Interviewer: Which surface of the target does this binder cover?

Designer: The binder, a nanobody, lies across several strands and neighbouring loops of the flagellar brake protein YcgR from Thauera aminoaromatica. All structures and effects here are computed by a model that predicts and rates the interface, and none is measured.

Interviewer: The target sequence is: MAELSTPSPASPAPLDGGRGDELEKFTLRGARQILQLLQDLITHRGLITAHTGGGHSFMTAVLKVDEERGRVVLDPSPDPQANRRALAAPRLTCVTQLDGIRIQFPLVGLGEGQDKGRPALFAPLPAEMLRLQRREFYRLQVPLAHELSCLLKAEDLARKPVEVSARVIDIGAGGVAVVVPTGAAEFVIGGTLPACRLALPDGEPIELDLEVRNLNRQTQRNGTEQLRVGLRFAALPRAADTRIQRYIFKTERALNAKARGGL

The starting nanobody, numbered sequentially along its chain, is: DVQLVESGGGLVQAGGSLRLSCAASGFTFSSLAMYWGRQAPGKGREWVSGISSGGNNEAYASSVKGRFTISRDNAKNTLYLQMNNLKPEDTALYYCAKQDHELGYFSMWGQGTQVTVSS

Structure prediction before any mutation:
Amino acid sequence: MAELSTPSPASPAPLDGGRGDELEKFTLRGARQILQLLQDLITHRGLITAHTGGGHSFMTAVLKVDEERGRVVLDPSPDPQANRRALAAPRLTCVTQLDGIRIQFPLVGLGEGQDKGRPALFAPLPAEMLRLQRREFYRLQVPLAHELSCLLKAEDLARKPVEVSARVIDIGAGGVAVVVPTGAAEFVIGGTLPACRLALPDGEPIELDLEVRNLNRQTQRNGTEQLRVGLRFAALPRAADTRIQRYIFKTERALNAKARGGL
Amino acid sequence: DVQLVESGGGLVQAGGSLRLSCAASGFTFSSLAMYWGRQAPGKGREWVSGISSGGNNEAYASSVKGRFTISRDNAKNTLYLQMNNLKPEDTALYYCAKQDHELGYFSMWGQGTQVTVSS
Repeated sequence: MAELSTPSPASPAPLDGGRGDELEKFTLRGARQILQLLQDLITHRGLITAHTGGGHSFMTAVLKVDEERGRVVLDPSPDPQANRRALAAPRLTCVTQLDGIRIQFPLVGLGEGQDKGRPALFAPLPAEMLRLQRREFYRLQVPLAHELSCLLKAEDLARKPVEVSARVIDIGAGGVAVVVPTGAAEFVIGGTLPACRLALPDGEPIELDLEVRNLNRQTQRNGTEQLRVGLRFAALPRAADTRIQRYIFKTERALNAKARGGL
Repeated sequence: DVQLVESGGGLVQAGGSLRLSCAASGFTFSSLAMYWGRQAPGKGREWVSGISSGGNNEAYASSVKGRFTISRDNAKNTLYLQMNNLKPEDTALYYCAKQDHELGYFSMWGQGTQVTVSS
């Protein structure tokens, strides 16, 4: 087994054994899946940030996949120093987006050469690629006018119970994503928030248990920090599921009618 | 430079106890949730437990709930895992990790400390 020496600052979290059902679903380890994703990056012409360590990076792109030799071909930097750092690095951590989904993969054994008579960088195909699509089901982006909220029952830094009214930014069959002010409560991936209350427009709030699946800190343009919390429905009663699905369906129909210029 | 150093592993008989430590440096320890994971021989790495930045919210894998207790000392930049009633199935290399708010989950595993539970 390869030793874990010094993790790079841009390395992803371990993808096996963690909050495993979500993390493992996002890890591609099959050769066919990796080839298809690399081909999609080529087709999209996506720019890739390649991190070489020490705070250094350069912009690149996957030019092609050489299936016969098991290699990817990368665009070299116009900066010769960036190319030298890349060739000297023990690994490249490549980061990009495809249709708004974060893609991340390591390249090791980078070498230089030529592709069709032009300089290029080469590496073996990555053994794994991370595709961070945390949703397997449709998620409705909640219109601001609906002011959908979820009352979270949590604790603050002083271990005191707090109720945090969190704005719901998206909702689907399996969960919600909410935003809260940074520091409003303490969260941890895997934590359970019992007896939260989801306010839908069509009746009394739904009482449900939520499990924290992800936590992102974001700074708004005005400098205000907020926390995006991804929450899974831990156990969803059938009646609550029906109300959520009805909300999603009615809201989608209304949004589609507006998009078509409906009165 | 982020650095996580695990210690406290060893050989123990089934039913015994061990306390693991993770010394952290290179980041603001008190501002991040921290996690324990483990990797058994021939298996993938498994999430074991997590603790919020202030230490007031804890989460456990179902396989260890009631037997393991995660804790932290923010003044000492140290994460702990108290493991009681150990079973042979708990034999693994144990790692700590920190919250990664760019990825939305945890990253930056340490070198690990070996726990071996004999029957």

Each variant is compared with the best design so far, the reference. What does N56->G/M108->Y do to the starting binder?

Designer: N56, in CDR2, hydrogen-bonds to target E155 and the D156 backbone and rests against R159, while M108, in CDR3, has no consistent partner. The predicted effect is positive, and this variant becomes the reference. In a shifted pose, G56 only grazes target E155 and R159, and Y108 lies against target P14. Aromatic rings pair well with proline, but either mutation could be responsible.

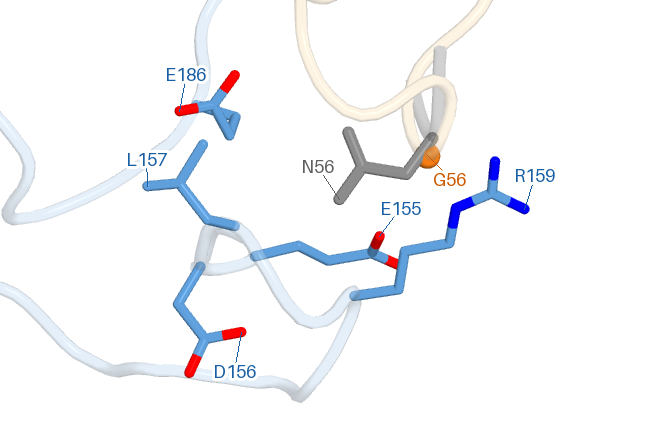
N56->G near target E155, D156 and R159, with the old side chain gray, the new residue orange and target residues blue. In every panel, a dashed line is a polar contact in that particular model; only those that persist from model to model count as bonds in the text.

Interviewer: What about Y105->W in CDR3?

Designer: Y105 touches target L15. The predicted effect is strongly negative, and the model cannot place the binder reliably. The larger ring may not fit beside that target loop.

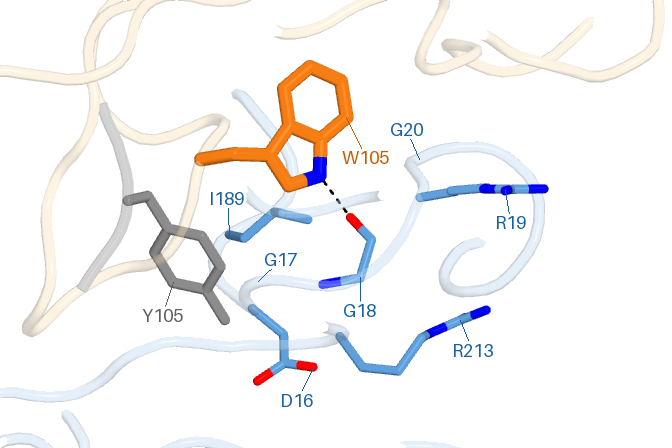
Y105->W with target D16, G17, R19, I189 and R213.

Interviewer: How does Y35->D/H101->V fare?

Designer: Y35, in CDR1, sits against target V188 and I189 and hydrogen-bonds to the I189 backbone. H101, in CDR3, runs along target L215, N216 and R217, hydrogen-bonding with each. The pair has a large negative predicted effect, leaving the pose uncertain. Both positions lose a well-connected ring, so the blame cannot be divided.

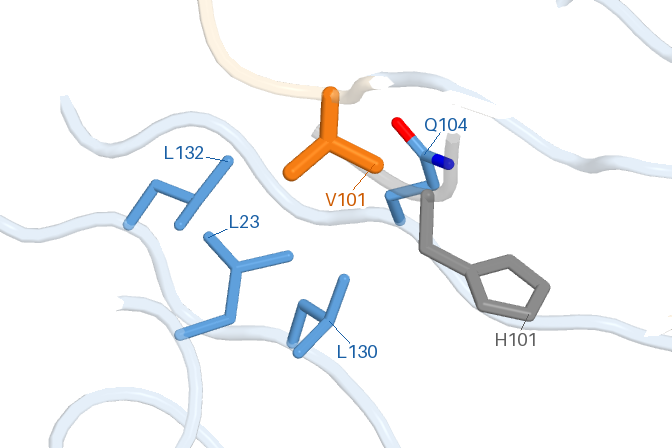
H101->V, with the old binder overlaid on the new pose, and target L23, Q104, L130 and L132.

Interviewer: And S53->I/Y108->M?

Designer: S53, in CDR2, hydrogen-bonds to target E186, and Y108 touches target P14. The predicted effect is sharply negative, with no dependable binding geometry. Isoleucine cannot make serine's side-chain bond and methionine lacks the ring, so either loss may matter.

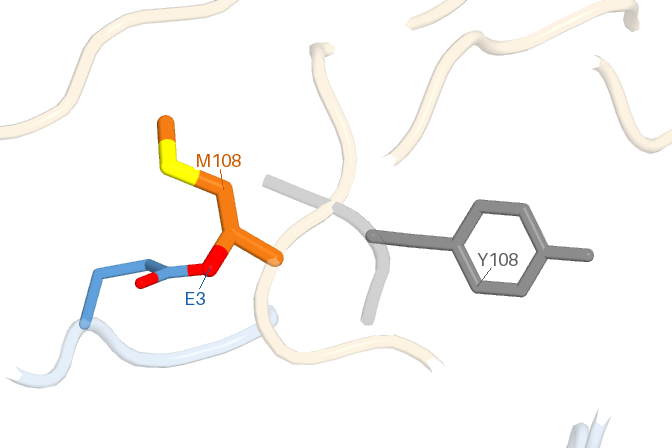
Y108->M and target E3, with the old binder superimposed on the new pose.

Interviewer: What happens with S31->L/Y108->M?

Designer: S31, in CDR1, has no stable contact in the reference, where Y108 still meets target P14. Here too the predicted effect is very negative and the placement unreliable. The shared Y108->M is a suspect, though leucine could also crowd the interface.

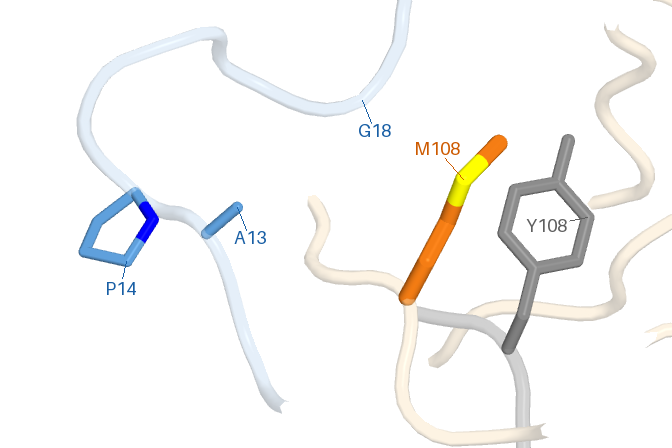
Y108->M with target A13, P14 and G18.

Interviewer: And with G104->S/Y108->M?

Designer: G104, in CDR3, bonds backbone to backbone with target L215, and Y108 has its P14 contact. The predicted effect is heavily negative, and no trustworthy pose emerges. Glycine may allow a loop shape that serine resists. The three variants with Y108->M together suggest that tyrosine helps, but none isolates it.

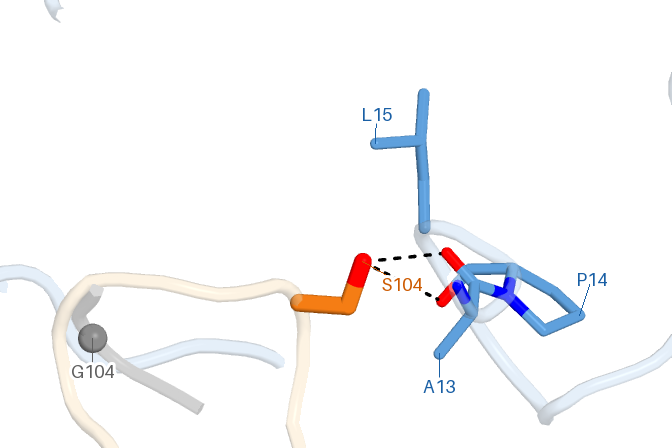
G104->S, with the old binder overlaid on the new pose, and target A13, P14 and L15.

Interviewer: What does N57->S/H101->Y do?

Designer: N57, in CDR2, hydrogen-bonds to the backbone of target E186, and H101 lines the target strand from L215 to R217. This pair has a positive predicted effect and joins the reference. S57 now rests on E186. Y101 gives up the hydrogen bond to L215, but keeps the packing and its own backbone bonds, and reaches target L227.

The pose also adjusts: the backbones of binder G55 and G56 bond to target E186, and binder E58 forms a salt bridge with target R159. The gain could come from the longer aromatic side chain, a better seated CDR2, or both.

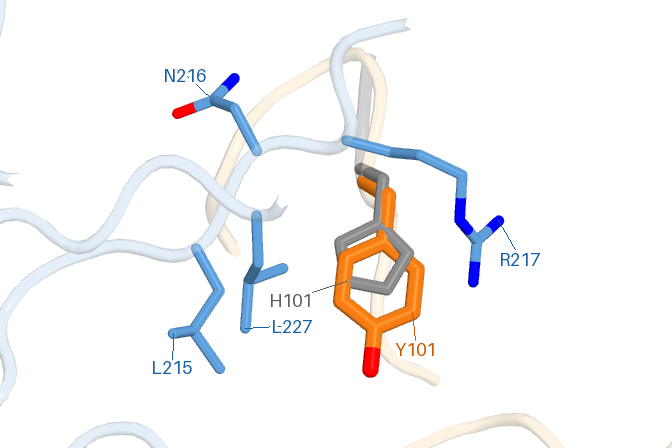
H101->Y beside target L215, N216, R217 and L227, with the old binder superimposed on the new pose.

Interviewer: How about Y35->W/S57->N?

Designer: Y35 holds target V188 and I189, and S57 touches target E186. The predicted effect is strongly negative, with the binder's position unresolved. Asparagine at 57 was tolerated earlier, so I suspect the bulky tryptophan, although the pair cannot establish that.

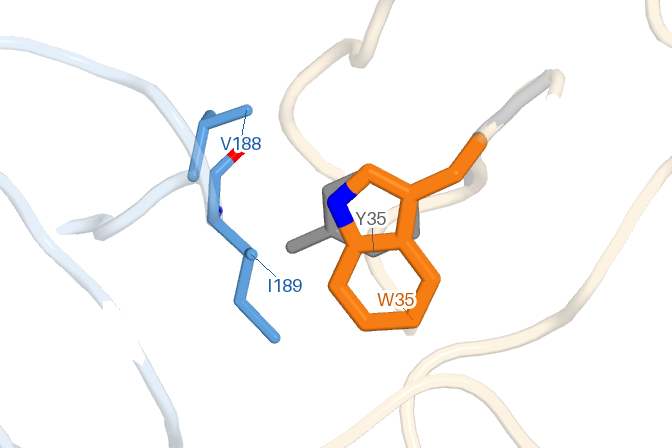
Y35->W with target V188 and I189, the old binder overlaid on the new pose.

Interviewer: What about Y35->M alone?

Designer: It replaces the ring against target V188 and I189, along with the hydroxyl that bonds to the I189 backbone. A large negative effect is predicted, without a reliable pose. A flexible hydrophobic chain seems a poor substitute.

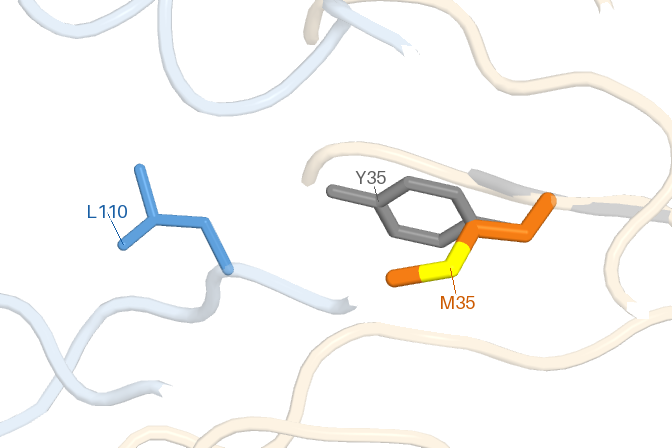
Y35->M and target L110, with the old binder laid over the new pose.

Interviewer: And L32->W, also in CDR1?

Designer: L32 makes no lasting contact with the target. The predicted effect is severely negative, and the placement becomes uncertain. Lost contacts cannot explain this; tryptophan might disturb the loop's shape.

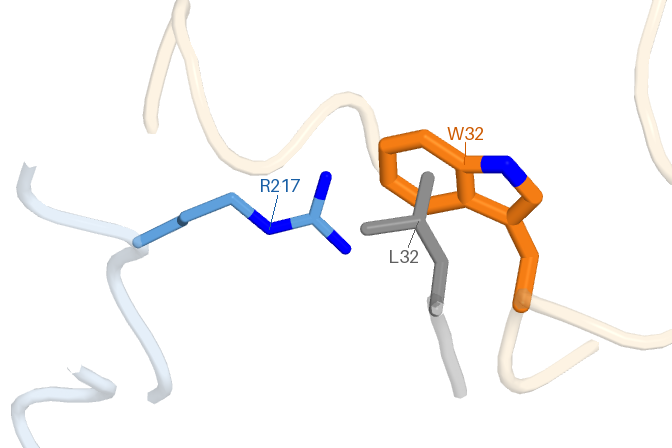
L32->W with target R217.

Interviewer: What comes of Y35->F?

Designer: Y35 uses its ring on target V188 and I189 and its hydroxyl on the I189 backbone, and this mutation removes only the hydroxyl. The predicted effect is strongly negative, with no convincing pose. That points to the hydrogen bond: aspartate, tryptophan, methionine and phenylalanine all lack tyrosine's combination of a ring and a donor at its tip.

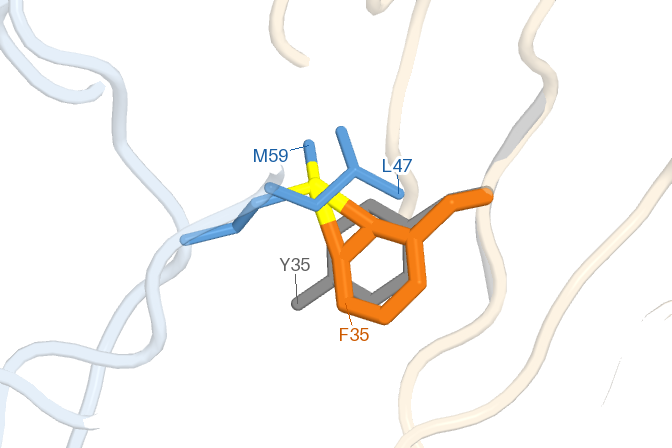
Y35->F with target L47 and M59, the old binder superimposed on the new pose.

Interviewer: How does L32->Y fare?

Designer: Again the leucine being replaced has no regular target partner. The predicted effect is positive, so Y32 enters the reference. It only brushes target R217, but the pose moves, letting the binder's S31 backbone bond to R217 and binder E102 touch and hydrogen-bond to target H51. The benefit looks indirect. Perhaps tyrosine supports the loops in a space that cannot accommodate tryptophan.

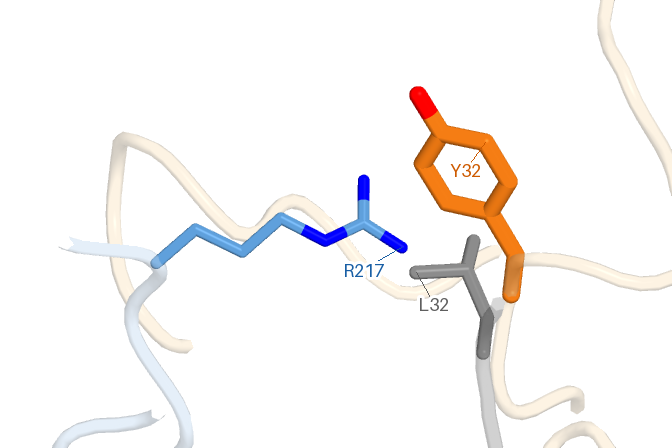
L32->Y with target R217.

Interviewer: What about G54->I/L103->M?

Designer: G54, in CDR2, bonds through its backbone to target E186, and L103, in CDR3, nestles against target H51, T93 and V95. Together the mutations have a negative predicted effect. I54 keeps that bond, touches E186 and adds a backbone bond to target R159, while M103 moves to target P7, S8 and P9.

In the altered pose, binder S53 and W109 gain contacts, but G55, S57 and E58 lose some. Trading a strand surface for the target's probably flexible N-terminal stretch may be costly, though the CDR2 rearrangement could matter as much.

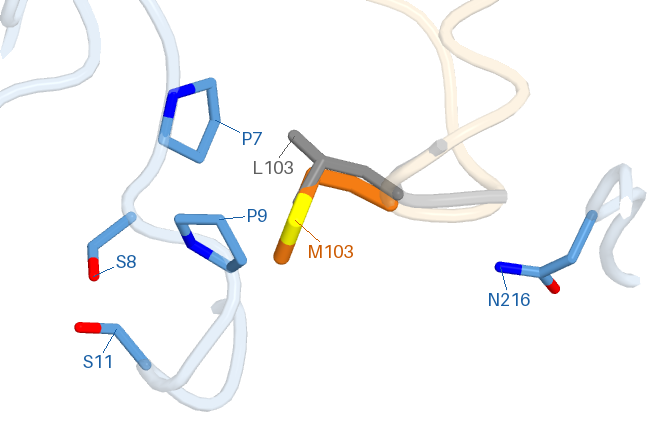
L103->M with target P7, S8, P9 and N216, the old binder overlaid on the new pose.

Interviewer: And Y101->W?

Designer: Y101 lies on target L215, R217 and L227, with backbone bonds to N216 and R217. The predicted effect is roughly neutral, and the reference keeps tyrosine. W101 retains the packing and the R217 bond. As the pose shifts, binder R45 gains a salt bridge to target E128 but approaches the like-charged R29, and binder Q99 and E102 lose contacts with target L215 and H51, respectively. These changes may cancel.

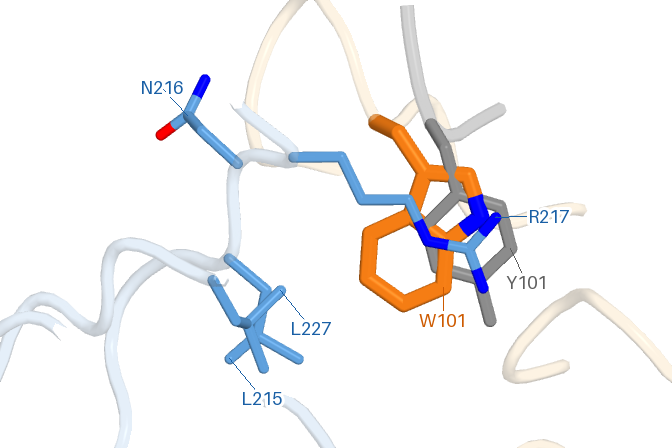
Y101->W beside target L215, N216, R217 and L227.

Interviewer: Which design ranks highest overall?

Designer: The one carrying L32->Y/N56->G/N57->S/H101->Y/M108->Y. Relative to the start, the predicted effect is strongly positive, and the interface is modelled with confidence.

Its sequence is: DVQLVESGGGLVQAGGSLRLSCAASGFTFSSYAMYWGRQAPGKGREWVSGISSGGGSEAYASSVKGRFTISRDNAKNTLYLQMNNLKPEDTALYYCAKQDYELGYFSYWGQGTQVTVSS

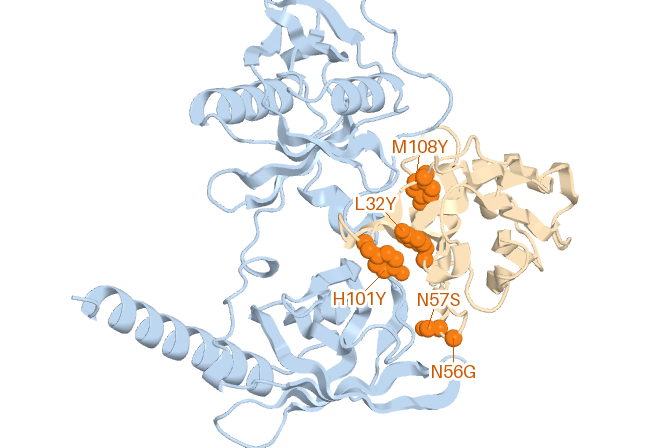
The whole final complex, with the target pale blue, the binder pale orange and side chains that differ from the start as orange spheres.

Interviewer: So what does this target want from a binder?

Designer: The predictions favor tyrosine at binder position 35, covering target V188 and I189 and bonding to the backbone there. In CDR3, they favor tyrosine or tryptophan at 101 along target L215 to R217, and tyrosine at 105 beside the target's N-terminal loop. Tyrosine at 32 seems to help indirectly.

With less certainty, because the mutations come in pairs, they favor small CDR2 residues at 53 to 57 near target E186 and R159, leucine at 103 on the H51 patch, glycine at 104 against the L215 backbone, and tyrosine at 108. They argue against replacing Y35, even with phenylalanine, against tryptophan at 32 or 105, and more tentatively against isoleucine at 53 or 54 and methionine at 103 or 108.